Scientist: The target is a DUF6547 family protein from Xanthomonadales: MAGKACHAFASTTRFGLTQALGLMSGNLAYKAIIDQLADETRLYSALAKRAADNSPFHAESGHAAFNSLLGSLTAEQRALLSETLLQERRGAIHDALAVLSWWVDCRDLGLTVNGQPIAVDLSGMGLHGDYVGRCDGWEWPSDEA

The starting minibinder is: MTPNEKPLEKFKKFAERAGERYGLEELAKETFEVIEKMTAEELHEEHVELVRYVLYGLNVEAFFERLKKR

Backbone model:
Amino acid sequence: MAGKACHAFASTTRFGLTQALGLMSGNLAYKAIIDQLADETRLYSALAKRAADNSPFHAESGHAAFNSLLGSLTAEQRALLSETLLQERRGAIHDALAVLSWWVDCRDLGLTVNGQPIAVDLSGMGLHGDYVGRCDGWEWPSDEA
Amino acid sequence: MTPNEKPLEKFKKFAERAGERYGLEELAKETFEVIEKMTAEELHEEHVELVRYVLYGLNVEAFFERLKKR
Repeated sequence: MAGKACHAFASTTRFGLTQALGLMSGNLAYKAIIDQLADETRLYSALAKRAADNSPFHAESGHAAFNSLLGSLTAEQRALLSETLLQERRGAIHDALAVLSWWVDCRDLGLTVNGQPIAVDLSGMGLHGDYVGRCDGWEWPSDEA
Repeated sequence: MTPNEKPLEKFKKFAERAGERYGLEELAKETFEVIEKMTAEELHEEHVELVRYVLYGLNVEAFFERLKKR
């Protein structure tokens, strides 16, 4: 049986790992969600990446204005555009998480994975606080490794 | 329990972490008397704004000074 994960399964049995991750997976799932949001904000911002790489959309895509903008900029200006787009994307994710954080605190919003509750606040700073902390390189507070 | 308990705890935790990160530990704690009197909605808005200051690299010290004087 082939197993693959971004965190590398070294030889963990499928059955034992599932059972061992019950309660602890709630905290691990939460950390993974926030870390994925922080990583993917930087790695998968399509417009920021296209600006940084000077990679216009195909001519027939309906993005002629964006393509024209890229062609009018210097490499330095494209780097600045890319950083601006990335900052705006981080802001949008932060704002969405702030809404959910209010719902967690004041409307009893919860999250589940596979029908099991997971953590919704690991460090006491709310979803948006944890997201921005991770974007800024702050360690998780219970990082014993 | 008070209606602002959860937003208050979250603000304090983030402010402490930011204070440690930027060398503003005492200033951050000095805001706590002010924020303890805020409503849950006010606290949430201040928390969102403080997190936004960190996100955008704005002057966190100025944020705390302004908050302390309310």

Colleague: All the structures and binding outcomes we discuss come from computation, not measurement.

Scientist: The first round changes the binder from K to F at position 10. The lysine lies against target G124, M125 and G126 and forms salt bridges with D105 and D121. What happens?

Colleague: Predicted binding is weaker, so the starting design remains our reference. F10 still touches target D105, G124 and M125, but a neutral ring cannot form salt bridges, which probably explains the loss.

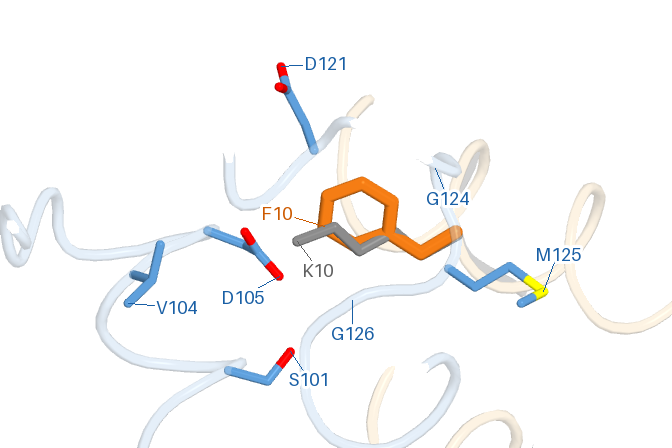
K to F at position 10 near target D105, D121 and M125, with the old side chain gray, the new one orange and target residues blue. Each close-up shows one of several predicted models, with close polar atoms joined by dashes; the text follows the consensus of the predictions, so the two can differ.

Scientist: What about V to I at position 54, where the valine rests on target V132?

Colleague: It comes out far behind in the prediction, with no reliable placement on the target. Perhaps there is no room for the extra carbon.

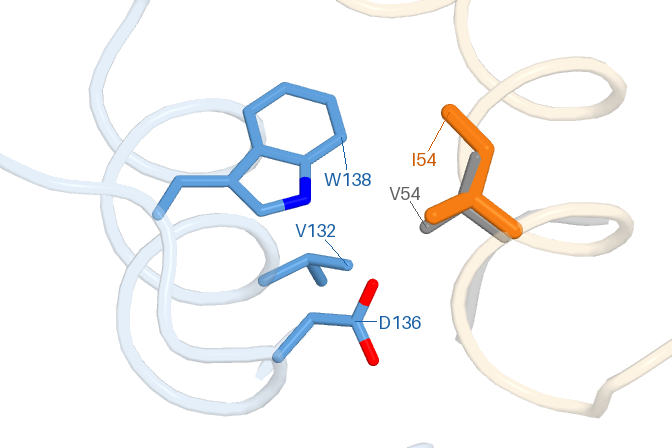
V to I at position 54, overlaid on the reference pose, with target V132, D136 and W138.

Scientist: And A to D at position 18? The alanine just grazes target W138.

Colleague: Predicted binding is much weaker, and the binder's position is uncertain. A charge beside that ring may be costly, and aspartate also suits helices poorly.

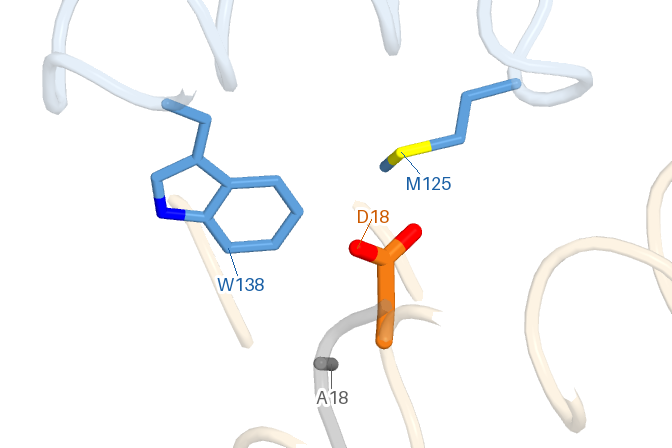
A to D at position 18, with target M125 and W138.

Scientist: Next is Y to V at position 56. The tyrosine leans on target Q87.

Colleague: Predicted binding is reduced. V56 hardly reaches Q87, and binder R52 stops packing against target H94. Valine seems to give up the ring's contact without offering a polar group in return.

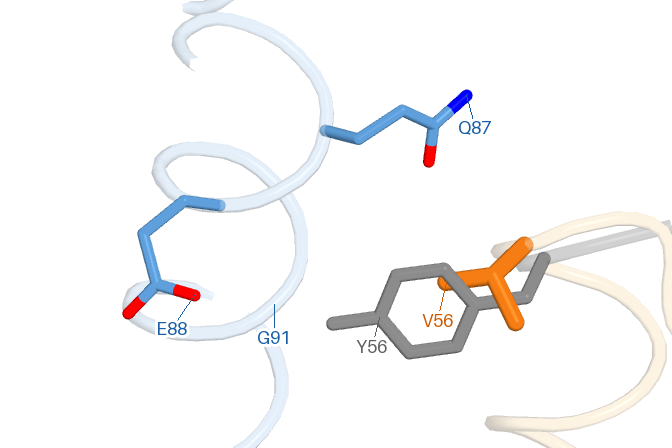
Y to V at position 56, with target Q87, E88 and G91.

Scientist: How does L to Y at position 55 fare? The leucine sits against target R90, H94 and V132.

Colleague: It falls far behind in the prediction and yields no dependable bound arrangement. A rigid ring may fit this spot less well than a branched aliphatic chain.

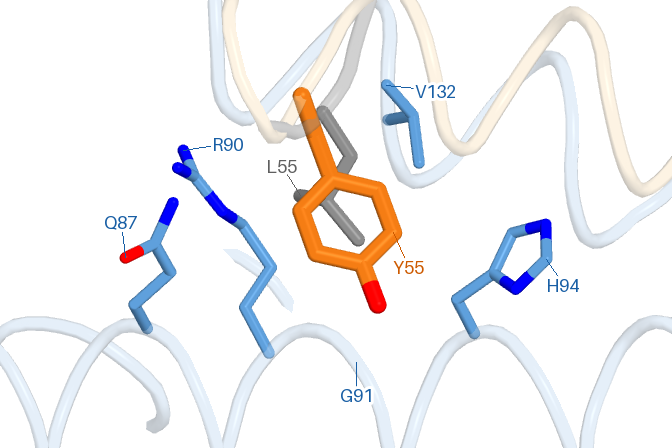
L to Y at position 55, with target R90, H94 and V132.

Scientist: Now a combination: K to R at position 10, A to P at position 18 and L to I at position 55. The originals touch the target around D105, W138 and H94, respectively.

Colleague: Predicted binding is greatly reduced, with no trustworthy pose. Proline could disrupt the binder's first helix, but no substitution can be blamed individually.

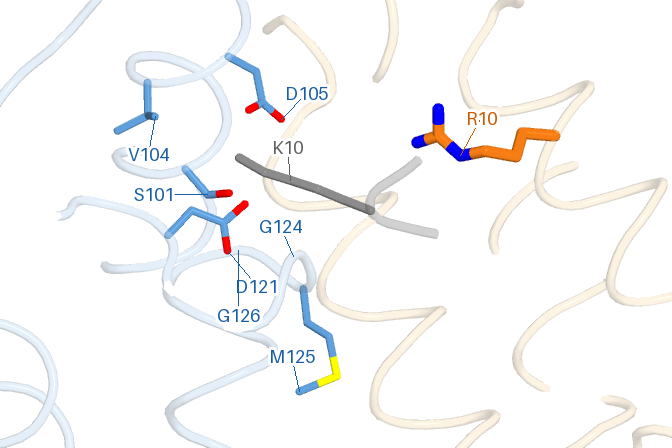
K to R at position 10, overlaid on the reference pose, with target D105, D121 and M125.

Scientist: Take K to R at position 6, F to Y at position 14 and Y to F at position 22. K6 touches target D105, F14 meets target M125, G129 and W138, and Y22 brushes target D136.

Colleague: Together they give weaker predicted binding. R6 adds a hydrogen bond to the backbone of target V104 and a salt bridge to D108. Y14 keeps the same partners, while F22 grazes target W138. Binder R21 loses its hydrogen bond to the backbone of target D136, which may matter, but the effects cannot be separated.

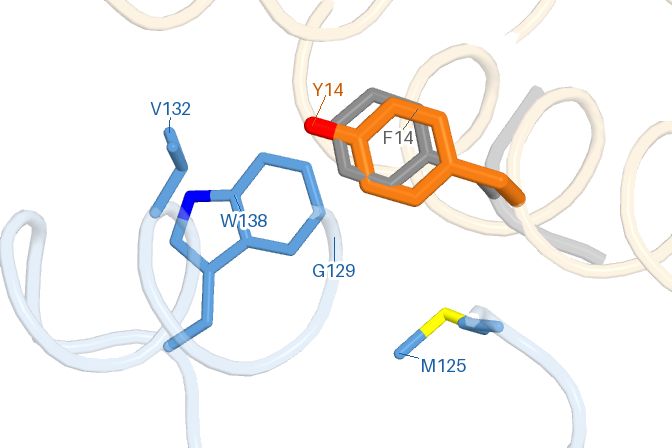
F to Y at position 14, with target M125, G129, V132 and W138.

Scientist: What about Y to N at position 56, again replacing the ring against target Q87?

Colleague: Predicted binding is stronger, and this becomes the reference. N56 hydrogen-bonds to Q87. Since valine reduces predicted binding here, the polar amide probably matters more than simply shrinking the side chain.

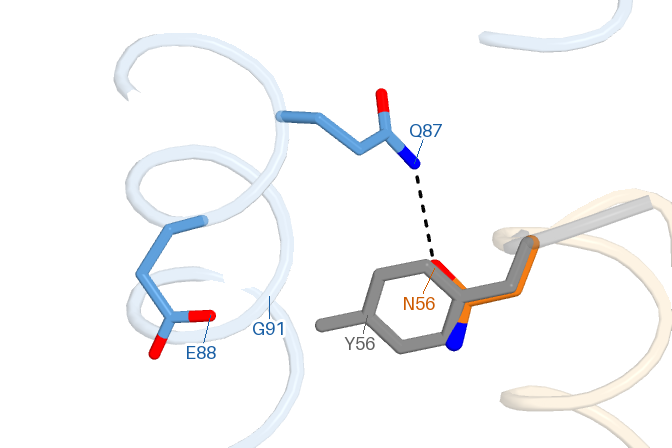
Y to N at position 56, with target Q87, E88 and G91.

Scientist: Then V to T at position 51, where valine nestles among target H94, H128, G129 and V132?

Colleague: It comes out ahead in the prediction and is carried forward. T51 hydrogen-bonds to H94 while still touching H128 and V132. Threonine keeps valine's shape and adds a hydroxyl, which likely suits this partly polar site. Elsewhere, binder F14 reaches target V132, and binder Y22 and H47 hydrogen-bond to target D136 and H128, respectively. The backbone of binder L55 loses a hydrogen bond to target Q87.

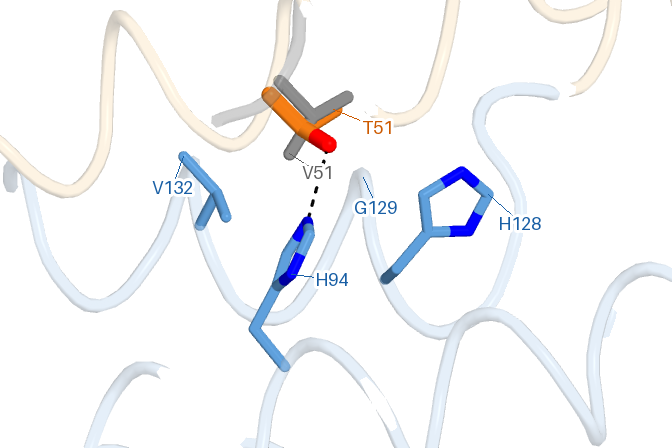
V to T at position 51, with target H94, H128, G129 and V132.

Scientist: Consider H to W at position 44. The histidine lies against target W102 and hydrogen-bonds to the backbone of A98.

Colleague: Predicted binding is essentially unchanged, so H44 stays. W44 keeps both interactions and also packs against A98. That may be offset as binder H47 loses its hydrogen bond to target H128 and binder V48 loses its packing with A98.

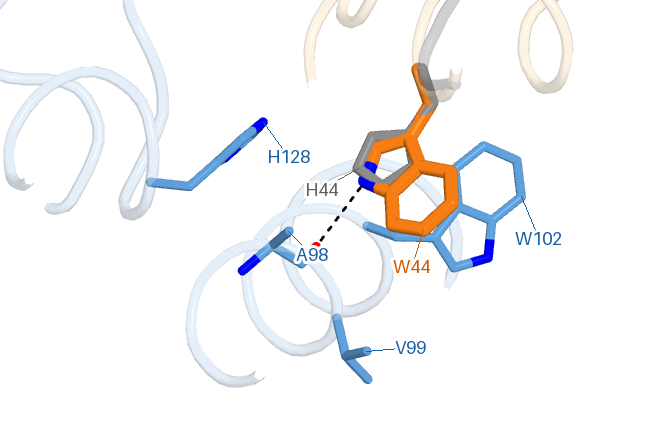
H to W at position 44, with target A98, V99, W102 and H128.

Scientist: And L to W at position 55? The leucine now contacts target R90, H94, Y131, V132 and C135.

Colleague: This comes out behind in the prediction. W55 touches Q87, R90 and V132 on the target but leaves H94, Y131 and C135. Binder H47 and N56 lose their hydrogen bonds, and binder V48 its packing with target A98. As with tyrosine, an aromatic shape seems a poor fit.

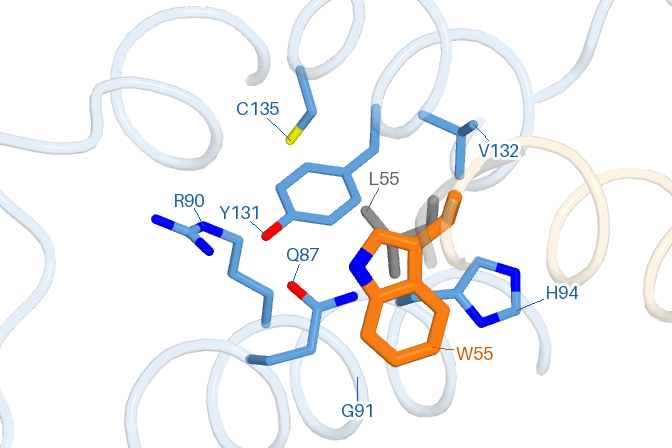
L to W at position 55, with target Q87, R90, H94, Y131, V132 and C135.

Scientist: What follows from H to F at position 47? The histidine both packs against and hydrogen-bonds to target H128.

Colleague: Predicted binding is improved, giving a new reference. F47 keeps the packing without the hydrogen bond, and binder V48 eases off target A98. The contacts don't explain the gain, though a less polar ring may be easier to bury.

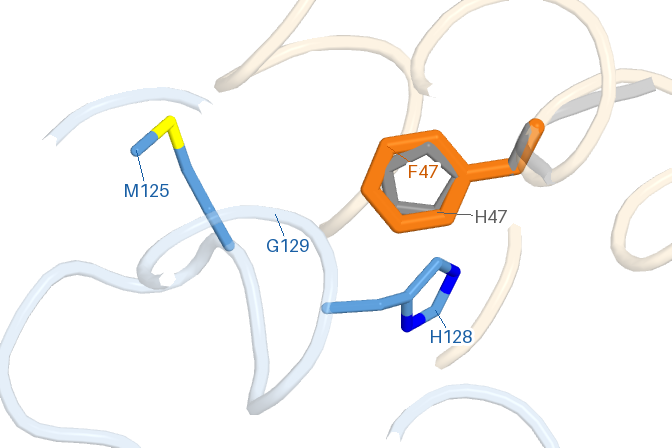
H to F at position 47, with target M125, H128 and G129.

Scientist: How about T to Q at position 51? The threonine hydrogen-bonds to target H94 and touches H128 and V132.

Colleague: Predicted binding is far weaker. Q51 still hydrogen-bonds to H94 and packs against both histidines, and binder K10 picks up target G124. But Q51 loses V132, which valine and threonine both touch, suggesting that a compact, branched shape matters here.

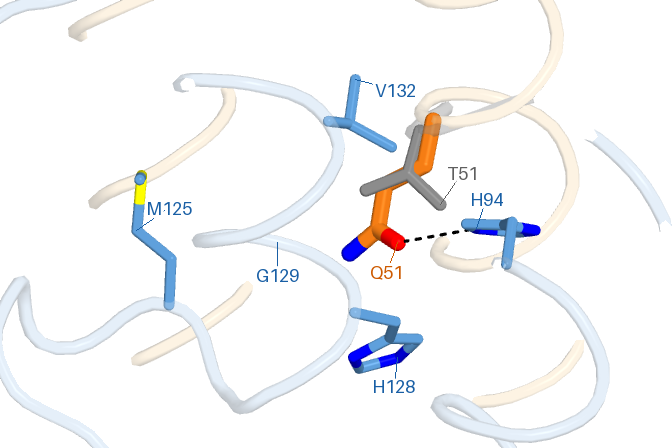
T to Q at position 51, with target H94, H128 and V132.

Scientist: Now N to R at position 4, P to V at position 7 and V to T at position 48. N4 has no lasting target contact, P7 skims target D105 and C106, and V48 skims target H94, A98 and H128.

Colleague: The set comes out ahead in the prediction and joins the reference. R4 has no lasting contact either, V7 rests on D105, and T48 packs against and hydrogen-bonds to H128. Binder P3 and R52 also gain packing with target C106 and H94, respectively. The hydrogen bond plausibly helps, but no substitution is isolated.

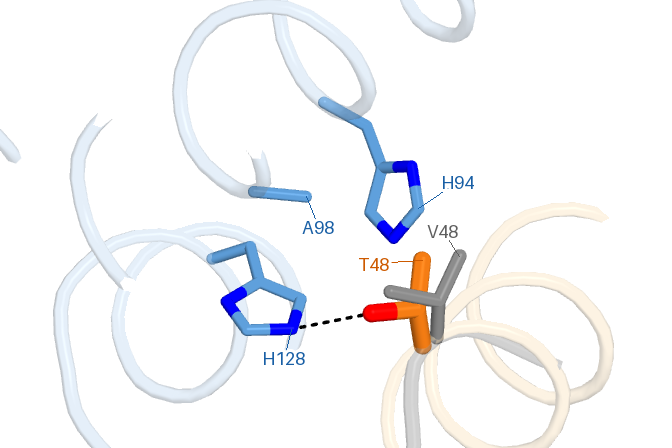
V to T at position 48, with target H94, A98 and H128.

Scientist: And K to S at position 6, where lysine lies against target D105?

Colleague: The prediction shows about the same binding, so K6 stays. S6 keeps the contact and adds a hydrogen bond to D105, perhaps just compensating for the lost positive charge.

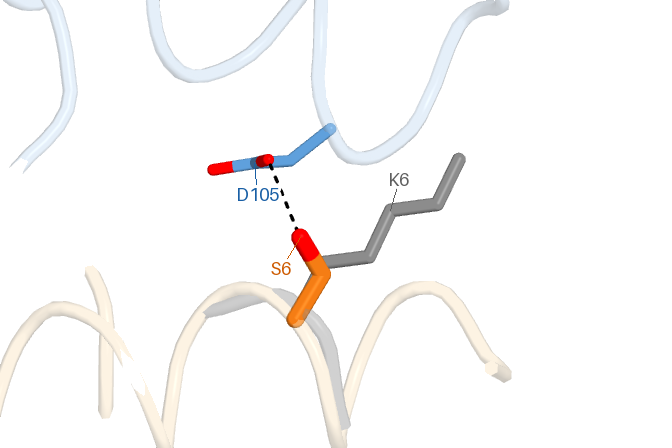
K to S at position 6, with target D105.

Scientist: What about E to Q at position 9? The glutamate only grazes target G124.

Colleague: Predicted binding is about level, and E9 is retained. Q9 grazes G124 too, so charge probably matters little at this peripheral position.

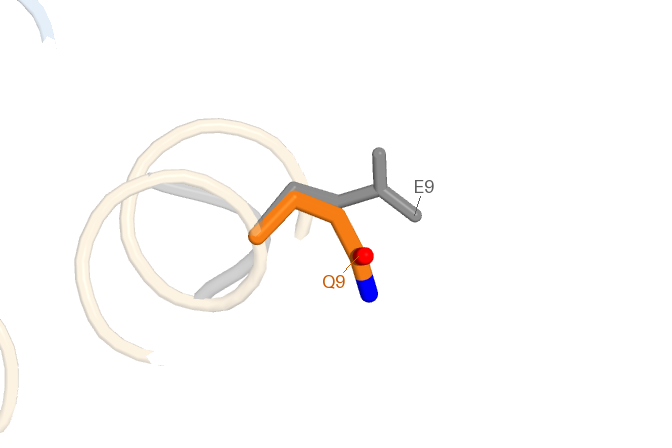
E to Q at position 9, with no target residue near enough to draw.

Scientist: Which design is best overall?

Colleague: The one carrying R4, V7, F47, T48, T51 and N56, with a confidently modelled interface and far stronger predicted binding than the start: MTPREKVLEKFKKFAERAGERYGLEELAKETFEVIEKMTAEELHEEFTELTRYVLNGLNVEAFFERLKKR

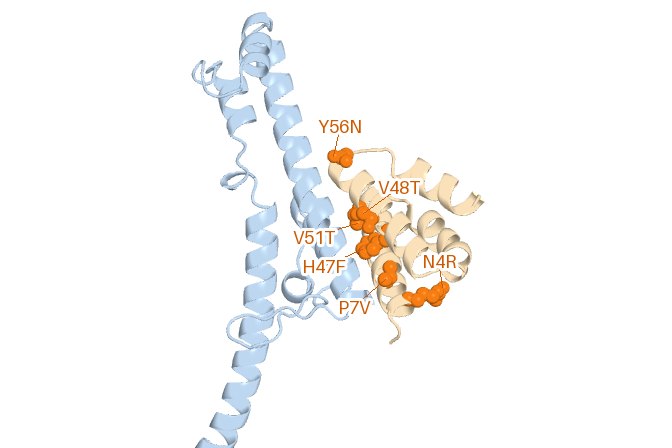
The final complex, with the target pale blue, the binder pale orange and side chains that differ from the start as orange spheres.

Scientist: So what does this target want from a binder?

Colleague: The predictions favor contacts from the binder's first and third helices. On the first, they favor lysine at 10 beside target D105. Binder F14, R17, A18 and R21 surround target W138, with the arginines forming salt bridges to target E144 and D136, though only position 18 is varied alone.

On the third, they favor phenylalanine at 47 against target H128, threonine at 51 bridging target H94 and V132, valine at 54, leucine at 55, and asparagine at 56 for target Q87. T48 is supported only in combination. Histidine or tryptophan serves at 44 against target W102.

They argue against phenylalanine at 10, aspartate at 18, longer side chains at 51 and 54, aromatic rings at 55 and valine at 56. Small polar groups look most useful where they add a hydrogen bond while preserving the fit.